# Side-chain changes in a nanobody designed against a CENP-V/GFA domain protein

The target was a CENP-V/GFA domain-containing protein from *Phanerochaete*.

Target sequence: MSSTADSELTAAIPLWPEGAELKHYTGGCHCRQFRYRLTHPVFEEGQFEVVVCNCSFCTAHGKMNIYALENKFELLSNNVEELKLYQFHARVVEHYFCPTCGVQFLTKALGYVVVNARTVDGVDLMKLKIKHVDLRNT

Starting nanobody, numbered sequentially along the chain: EVQLVESGGGLVQAGGSLRLSCVASGIKDILKLMAWYRQPPGNERDWVATIVREDQVLADSVKGRFTVSRDNAKNTLYLQMNSLEPEDTATYYCWDKEDKIWGQGTLVTVSS

Predicted complex (target, then binder):
């Protein structure tokens, strides 16, 4: 029940290494209606693995996932309530989209945010270190 | 052998406070993620709070009322619960990510 589903979600989230060098990133949706700030270990030159899952949702949206506690993420100027919410399996997992341009940049679950690294300002996708996770049969 | 034991639950009137303890025995990494969950009577177990090193995040329903702390010397995690409401009535569990274990729970009953 909830003890297996919720705890399994948290158990799957990568822990930040102790002493990891942190950087303050900015990003947002394509139309720039929503902008965010994110504190995360340096990752844009391959220093930290970015997770690519092959489940149908992540595949459809081209998600490149980086994970942080929610207090490391801040929407600037607007509220989460102004984003379009999508949920399909677990109610605790909240996928958010810009209602204007459709970009999926934020997922929230159990005190964590999952940010689509494609939406981080200045990221060169060809320099990212990718960890592939096989979740097709979920 | 790694084991989690919760304590400090009891009966309290609405508006009151309780402090729960979770004593962890066994070797733990200093980077461990631990969490508090609660299971209201007849309901599913809900996430309450997570602590990772010096950071904590809490569920919206308890923000401003609950805080998490840790005493590393006693290998103990605490949940300070203030301004308790009848809706906080539940069995409270601590959970450890590394070993994926639960404690046995401690019951908190909040009466109006």
């Amino acid at each position: 029940m909830s003890s297996t589903a919720d705890s399994e979600l948290t158990a799957a989230i990568p822990l930040w290494p102790e002493g990891a060098e942190l950087k303050h990133y900015t990003g947002g949706c394509h139309c720039r209606q929503f902008r965010y700030r994110l504190t995360h270990p340096v990752f844009e030159e391959g220093q930290f693995e970015v997770v690519v899952c092959n489940c149908s949702f992540c595949t459809a949206h081209g998600k490149m996932n980086i994970y942080a506690l929610e207090n490391k993420f801040e929407l600037l100027s607007n509220n989460v309530e102004e984003l379009k919410l999508y949920q399909f399996h677990a109610r605790v997992v909240e996928h958010y989209f810009c209602p204007t341009c459709g970009v999926q940049f934020l997922t929230k679950a159990l005190g964590y945010v999952v940010v689509n690294a494609r939406t981080v300002d200045g990221v060169d996708l060809m320099k990212l270190k990718i960890k592939h996770v096989d979740l097709r049969n979920t | 052998e790694v084991q989690l034991v919760e304590s400090g639950g009891g009966l309290v009137q609405a508006g009151g406070s309780l402090r729960l303890s979770c004593v962890a025995s066994g070797i733990k990494d200093i980077l461990k993620l631990m969490a508090w969950y609660r299971q209201p009577p007849g309901n599913e177990r809900d996430w309450v709070a997570t602590i990772v090193r010096e950071d904590q995040v809490l569920a919206d329903s308890v923000k401003g009322r609950f805080t998490v702390s840790r005493d590393n010397a006693k290998n103990t995690l605490y949940l300070q619960m203030n301004s308790l409401e009848p809706e906080d009535t539940a069995t409270y569990y601590c959970w450890d990510k590394e070993d994926k274990i639960w404690g046995q729970g401690t019951l908190v009953t909040v009466s109006s």

All structures and outcomes below were computed, not measured in experiments.

## 1. Leu31→Tyr/Lys100→Arg

In the starting nanobody, Leu31 (CDR1) had no steady contact, and Lys100 (CDR3) grazed target Ala11. With both changes, the complex was predicted to be more stable, and this variant became the baseline. Arg100 lay against Ala11 and formed a salt bridge with target Glu8, while Tyr31 brushed target Glu18. The new charge pairing probably helped, although it was not tested alone.

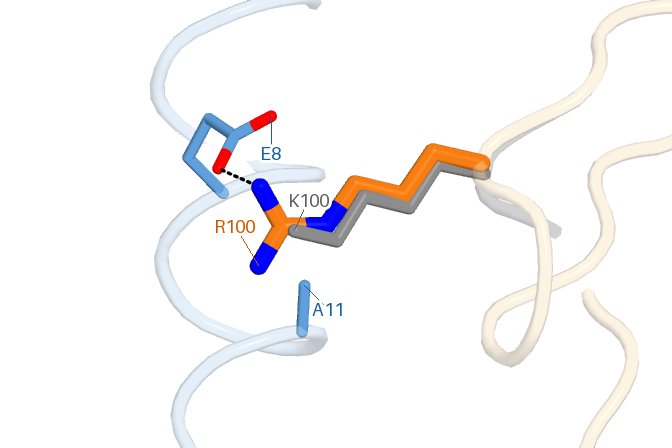
Lys100→Arg beside target Glu8 and Ala11, with the old side chain gray, the new one orange and target residues blue. Each close-up shows one of several predicted models, with close polar atoms joined by dashes; the text counts only contacts that most of the models share.

## 2. Tyr31→Ser/Val57→Ile

Tyr31 lightly touched target Glu18, and Val57 (CDR2) rested on target Leu69, Glu70 and Gly111. In summary, the changes were a predicted setback. Ser31 had no steady partner, whereas Ile57 kept valine's contacts and reached target Asn71. The contacts did not clearly explain the loss.

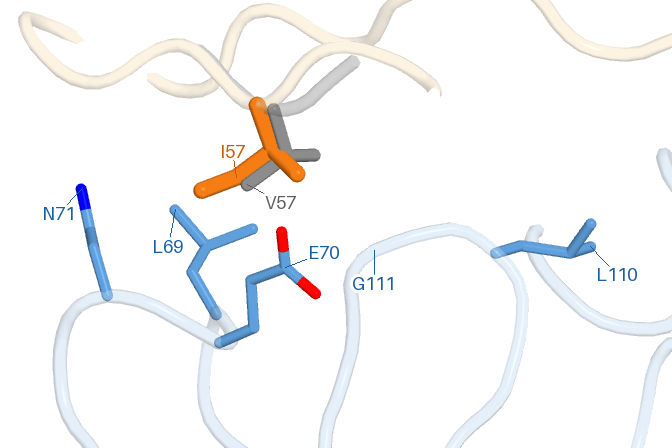
Val57→Ile among target Leu69, Glu70, Asn71 and Gly111.

## 3. Asp55→Thr/Trp95→Ile

Asp55 (CDR2) contacted target Leu69 and paired with Lys72; Trp95 (CDR3) covered Ser7, Thr10 and Ala11 on a target helix. Modelled binding strength seemed far lower than for the baseline. No reliable binding arrangement emerged. Losing the negative charge, the broad indole ring or both could have been responsible.

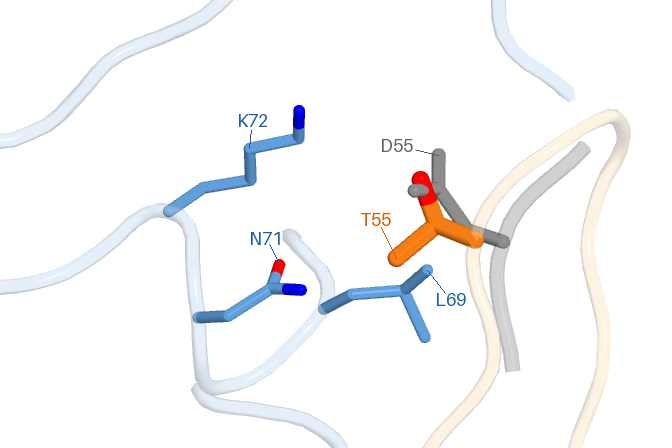
Asp55→Thr near target Leu69, Asn71 and Lys72.

## 4. Asp55→Glu/Val57→Ile

Both original CDR2 residues touched target Leu69, and Asp55 also supplied the salt bridge to target Lys72. Once both were enlarged, the complex was expected to be less stable. The contacts survived, salt bridge included, leaving the decline unexplained. Extra bulk may have fitted this patch less well.

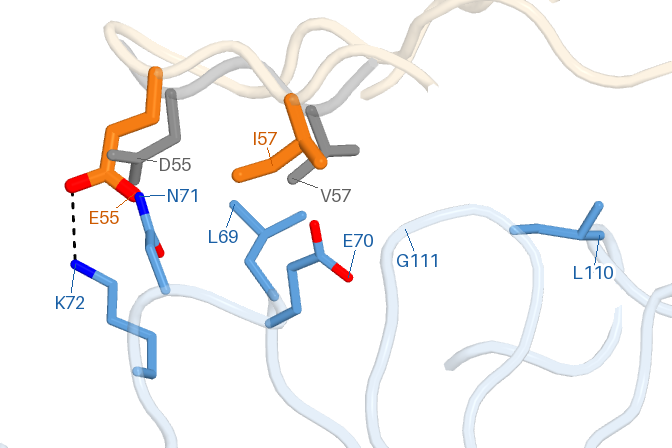
Asp55→Glu/Val57→Ile beside target Leu69, Glu70, Lys72 and Gly111.

## 5. Tyr31→Ile/Val57→Ile/Lys97→His

Tyr31 bordered target Glu18, and Val57 the Leu69 patch. Lys97 (CDR3) lay against target Ala11 and Leu15 and hydrogen-bonded to the backbone of Ala11 and Ile13. The computed result was a large setback. The nanobody could not be placed with confidence. Histidine may have lacked lysine's reach, but the other changes could also have contributed.

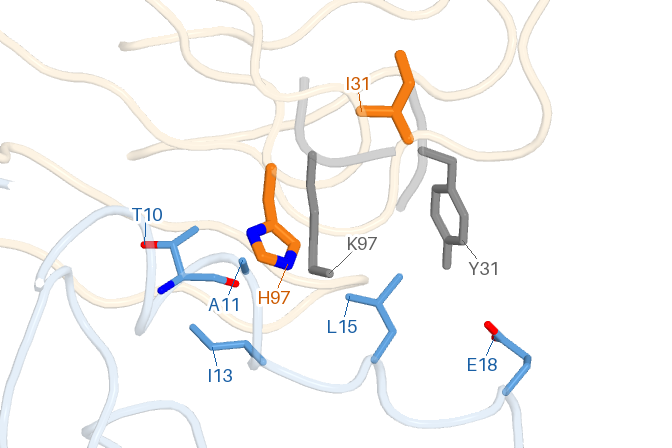
Lys97→His and Tyr31→Ile near target Ala11, Ile13, Leu15 and Glu18.

## 6. Arg53→Ile/Lys97→Tyr/Arg100→Lys

Arg53 (CDR2) hydrogen-bonded to the target's Trp16 backbone and paired with Glu18. Lys97 bonded to the target backbone, and Arg100 paired with target Glu8. Predicted binding fell far below the baseline. The model found no dependable orientation, so the cause remained uncertain, although isoleucine could reproduce neither polar interaction of Arg53.

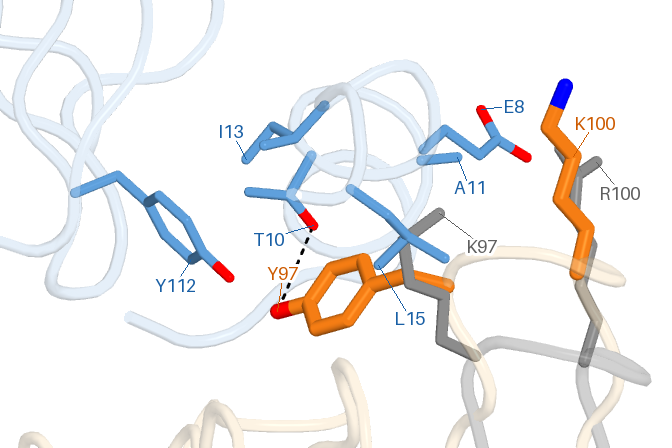
Lys97→Tyr/Arg100→Lys near target Glu8, Ala11, Ile13 and Leu15.

## 7. Leu33→Asn/Arg53→Tyr/Leu58→Tyr

Leu33 (CDR1) touched target Thr10 and Leu15, Arg53 engaged Trp16 and Glu18, and Leu58 (CDR2) skimmed Glu70. With these changes the modelled complex was more stable, and it became the baseline. Asn33 hydrogen-bonded to target Tyr112, while Tyr58 remained peripheral. Tyr53 gave up the salt bridge but kept the Trp16 backbone bond and lay against Leu15 and Glu18. A ring bearing a hydroxyl plausibly suited this partly nonpolar loop, though the changes shared the credit.

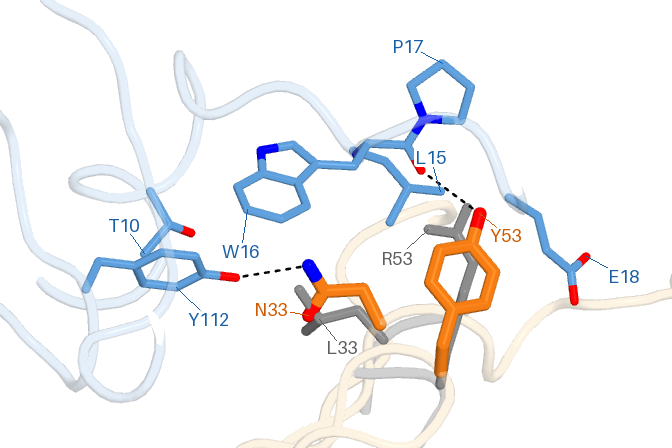
Arg53→Tyr and Leu33→Asn beside target Leu15, Trp16, Glu18 and Tyr112.

## 8. Asn33→Leu/Tyr53→Arg/Lys97→Val

Asn33 bonded to target Tyr112, Tyr53 covered the Leu15–Glu18 loop, and Lys97 touched Thr10 and the Ile13 backbone. Together, the changes were a large predicted setback. Arg53 kept the loop contacts, but Leu33 and Val97 offered only nonpolar packing. Nanobody Asp55 and Lys63 lost their salt bridges to target Lys72 and Glu70, suggesting a disturbance well beyond the changed sites.

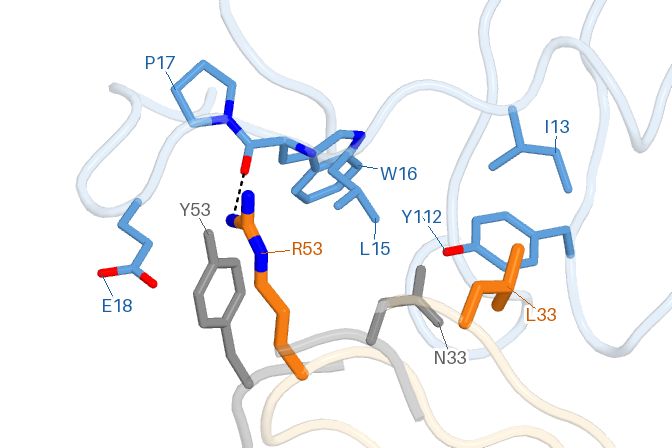
Tyr53→Arg and Asn33→Leu near target Ile13, Leu15, Trp16, Glu18 and Tyr112.

## 9. Asn33→Leu/Val52→Ala

Asn33 was hydrogen-bonded to target Tyr112, and Val52 (CDR2) sat against target Leu69. Binding seemed weaker than the baseline in the prediction. Leu33 touched target Leu15 instead, Tyr53 lost that contact, and Ala52 scarcely reached Leu69. Thinner hydrophobic packing was one plausible cause.

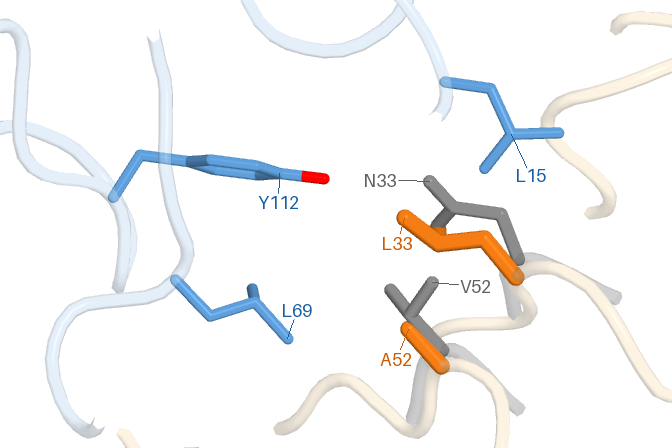
Asn33→Leu and Val52→Ala near target Leu15, Leu69 and Tyr112.

## 10. Val57→Pro/Lys97→Gly

Val57 met target Leu69, Glu70, Asn71 and Gly111, while Lys97 met Thr10 and Ile13. With proline and glycine in their place, the complex was expected to be far less stable. The nanobody shifted, Pro57 retained only Leu69, and Gly97 just grazed target Leu15. Both changes probably removed useful packing and may have altered the local backbone.

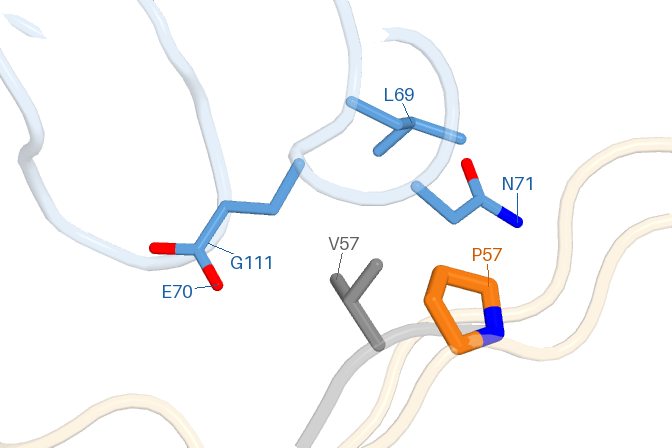
Val57→Pro near target Leu69, Glu70, Asn71 and Gly111.

## 11. Thr50→Ser/Val57→Tyr

Thr50 (CDR2) lightly touched target Leu110 and Tyr112, and Val57 occupied the patch around Leu69 and Gly111. The predicted outcome was a severe setback. No convincing complex was obtained. Tyrosine may have been too large for valine's site, although the serine's effect could not be separated.

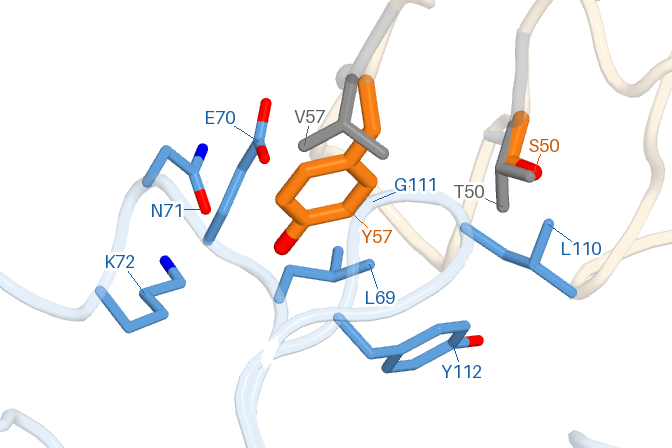
Val57→Tyr/Thr50→Ser laid onto the earlier design's pose, near target Leu69, Leu110, Gly111 and Tyr112.

## 12. Gln56→Thr/Lys97→Val

Gln56 (CDR2) brushed target Asn71, and Lys97 contacted target Thr10 and the Ile13 backbone. Computed binding strength seemed higher, and this variant became the baseline. Thr56 had no steady contact, and Asn33 lost its bond to target Tyr112. Val97 and Arg100 settled against target Ala11, and nanobody Glu98 against Leu15. Closer CDR3 packing may have outweighed the lost hydrogen bonds. Since variant 8 also carried Val97, its value apparently depended on the accompanying residues.

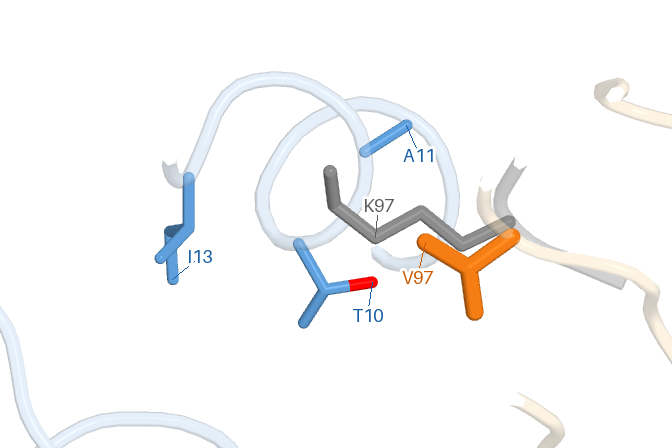
Lys97→Val beside target Thr10, Ala11 and Ile13.

## 13. Tyr53→Asn/Val97→Ser

Tyr53 covered target Leu15 and Glu18 and bonded to the backbone of Trp16 and Glu18; Val97 rested on target Ala11. With small polar replacements, the predicted complex was much less stable. Asn53 had no lasting contact, and Ser97 only skimmed the helix. Nanobody Lys32 left target Leu15 and paired with Glu18, which apparently did not compensate for the lost packing.

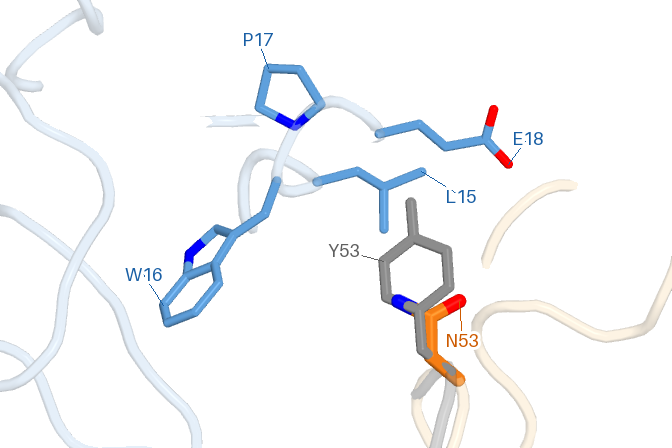
Tyr53→Asn beside target Leu15, Trp16, Pro17 and Glu18.

## 14. Tyr31→Glu/Asn33→Gln/Tyr53→His

In this baseline, Tyr31 hydrogen-bonded to target Glu18, Asn33 touched Leu15, and Tyr53 spanned both. The modelled result was a major setback. Gln33 gained a bond to target Tyr112, but His53 lost Leu15 while keeping the Trp16 backbone bond. Glu31 brought a negative charge close to Glu18. Repulsion and poorer loop coverage were likely contributors.

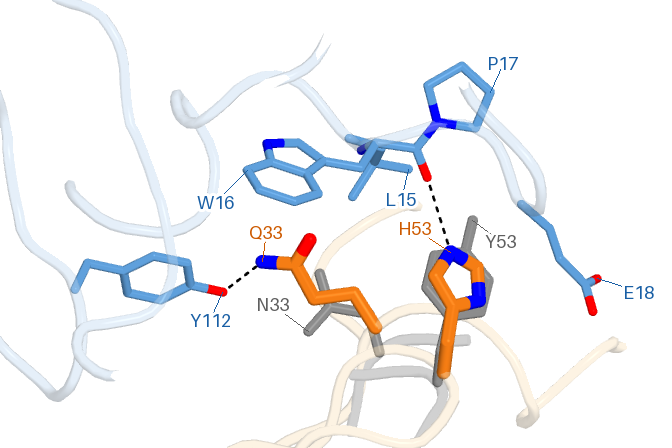
Tyr53→His and Asn33→Gln near target Leu15, Trp16, Glu18 and Tyr112.

## 15. Asp55→Thr/Val57→Tyr

Asp55 engaged target Leu69, Asn71 and Lys72, and Val57 touched Leu69, Glu70 and Gly111. Predicted binding strength was far below the baseline. The nanobody's position could not be resolved confidently. As in variants 3 and 11, respectively, removing the charge or adding a bulky ring may have disrupted this patch.

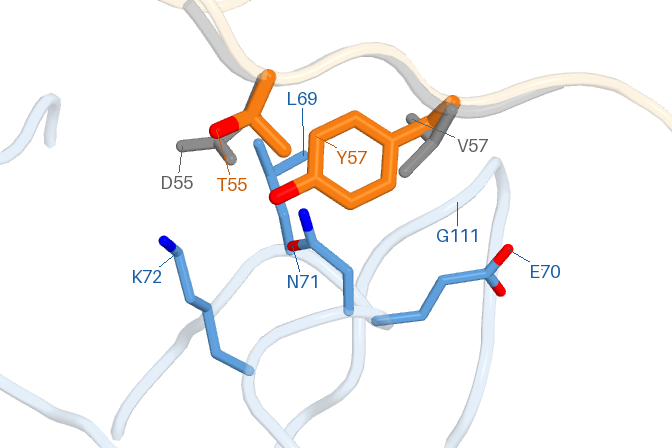
Val57→Tyr/Asp55→Thr laid onto the earlier design's pose, near target Leu69, Asn71, Lys72 and Gly111.

## What the predictions favored

Variant 12 was the best design, with a confidently modelled interface and a far better predicted outcome than the start. It carried forward the changes of variants 1, 7 and 12.

Final sequence: EVQLVESGGGLVQAGGSLRLSCVASGIKDIYKNMAWYRQPPGNERDWVATIVYEDTVYADSVKGRFTVSRDNAKNTLYLQMNSLEPEDTATYYCWDVEDRIWGQGTLVTVSS

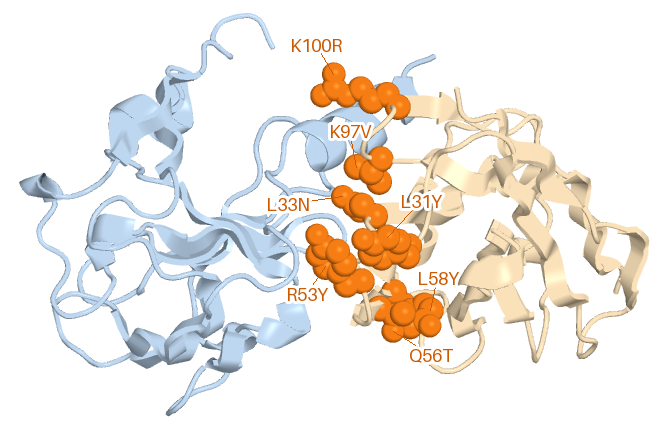
The final complex, with the target pale blue, the nanobody pale orange and side chains differing from the start shown as orange spheres.

At the target's Leu15–Glu18 loop, the predictions favored nanobody Tyr31 and Tyr53, which combined packing with hydrogen bonding, alongside the small polar Asn33. At the Ser7–Ala11 stretch of target helix, they favored broad Trp95, compact hydrophobic Val97 and positively charged Arg100 facing Glu8. Around target Leu69, they favored valines at 52 and 57 and the short acidic Asp55 facing Lys72. The framework, never varied, contributed Trp47 against target Leu110 and Gly111, Lys63 against Glu70, and Tyr37 and Trp102 against Ser7.

Because changes always came in groups, these preferences remained inferences. The predictions argued against bulk or proline at 57, a neutral residue at 55, shrinking 52, 53 or 95, glycine or serine at 97, and a negative charge at 31 beside target Glu18.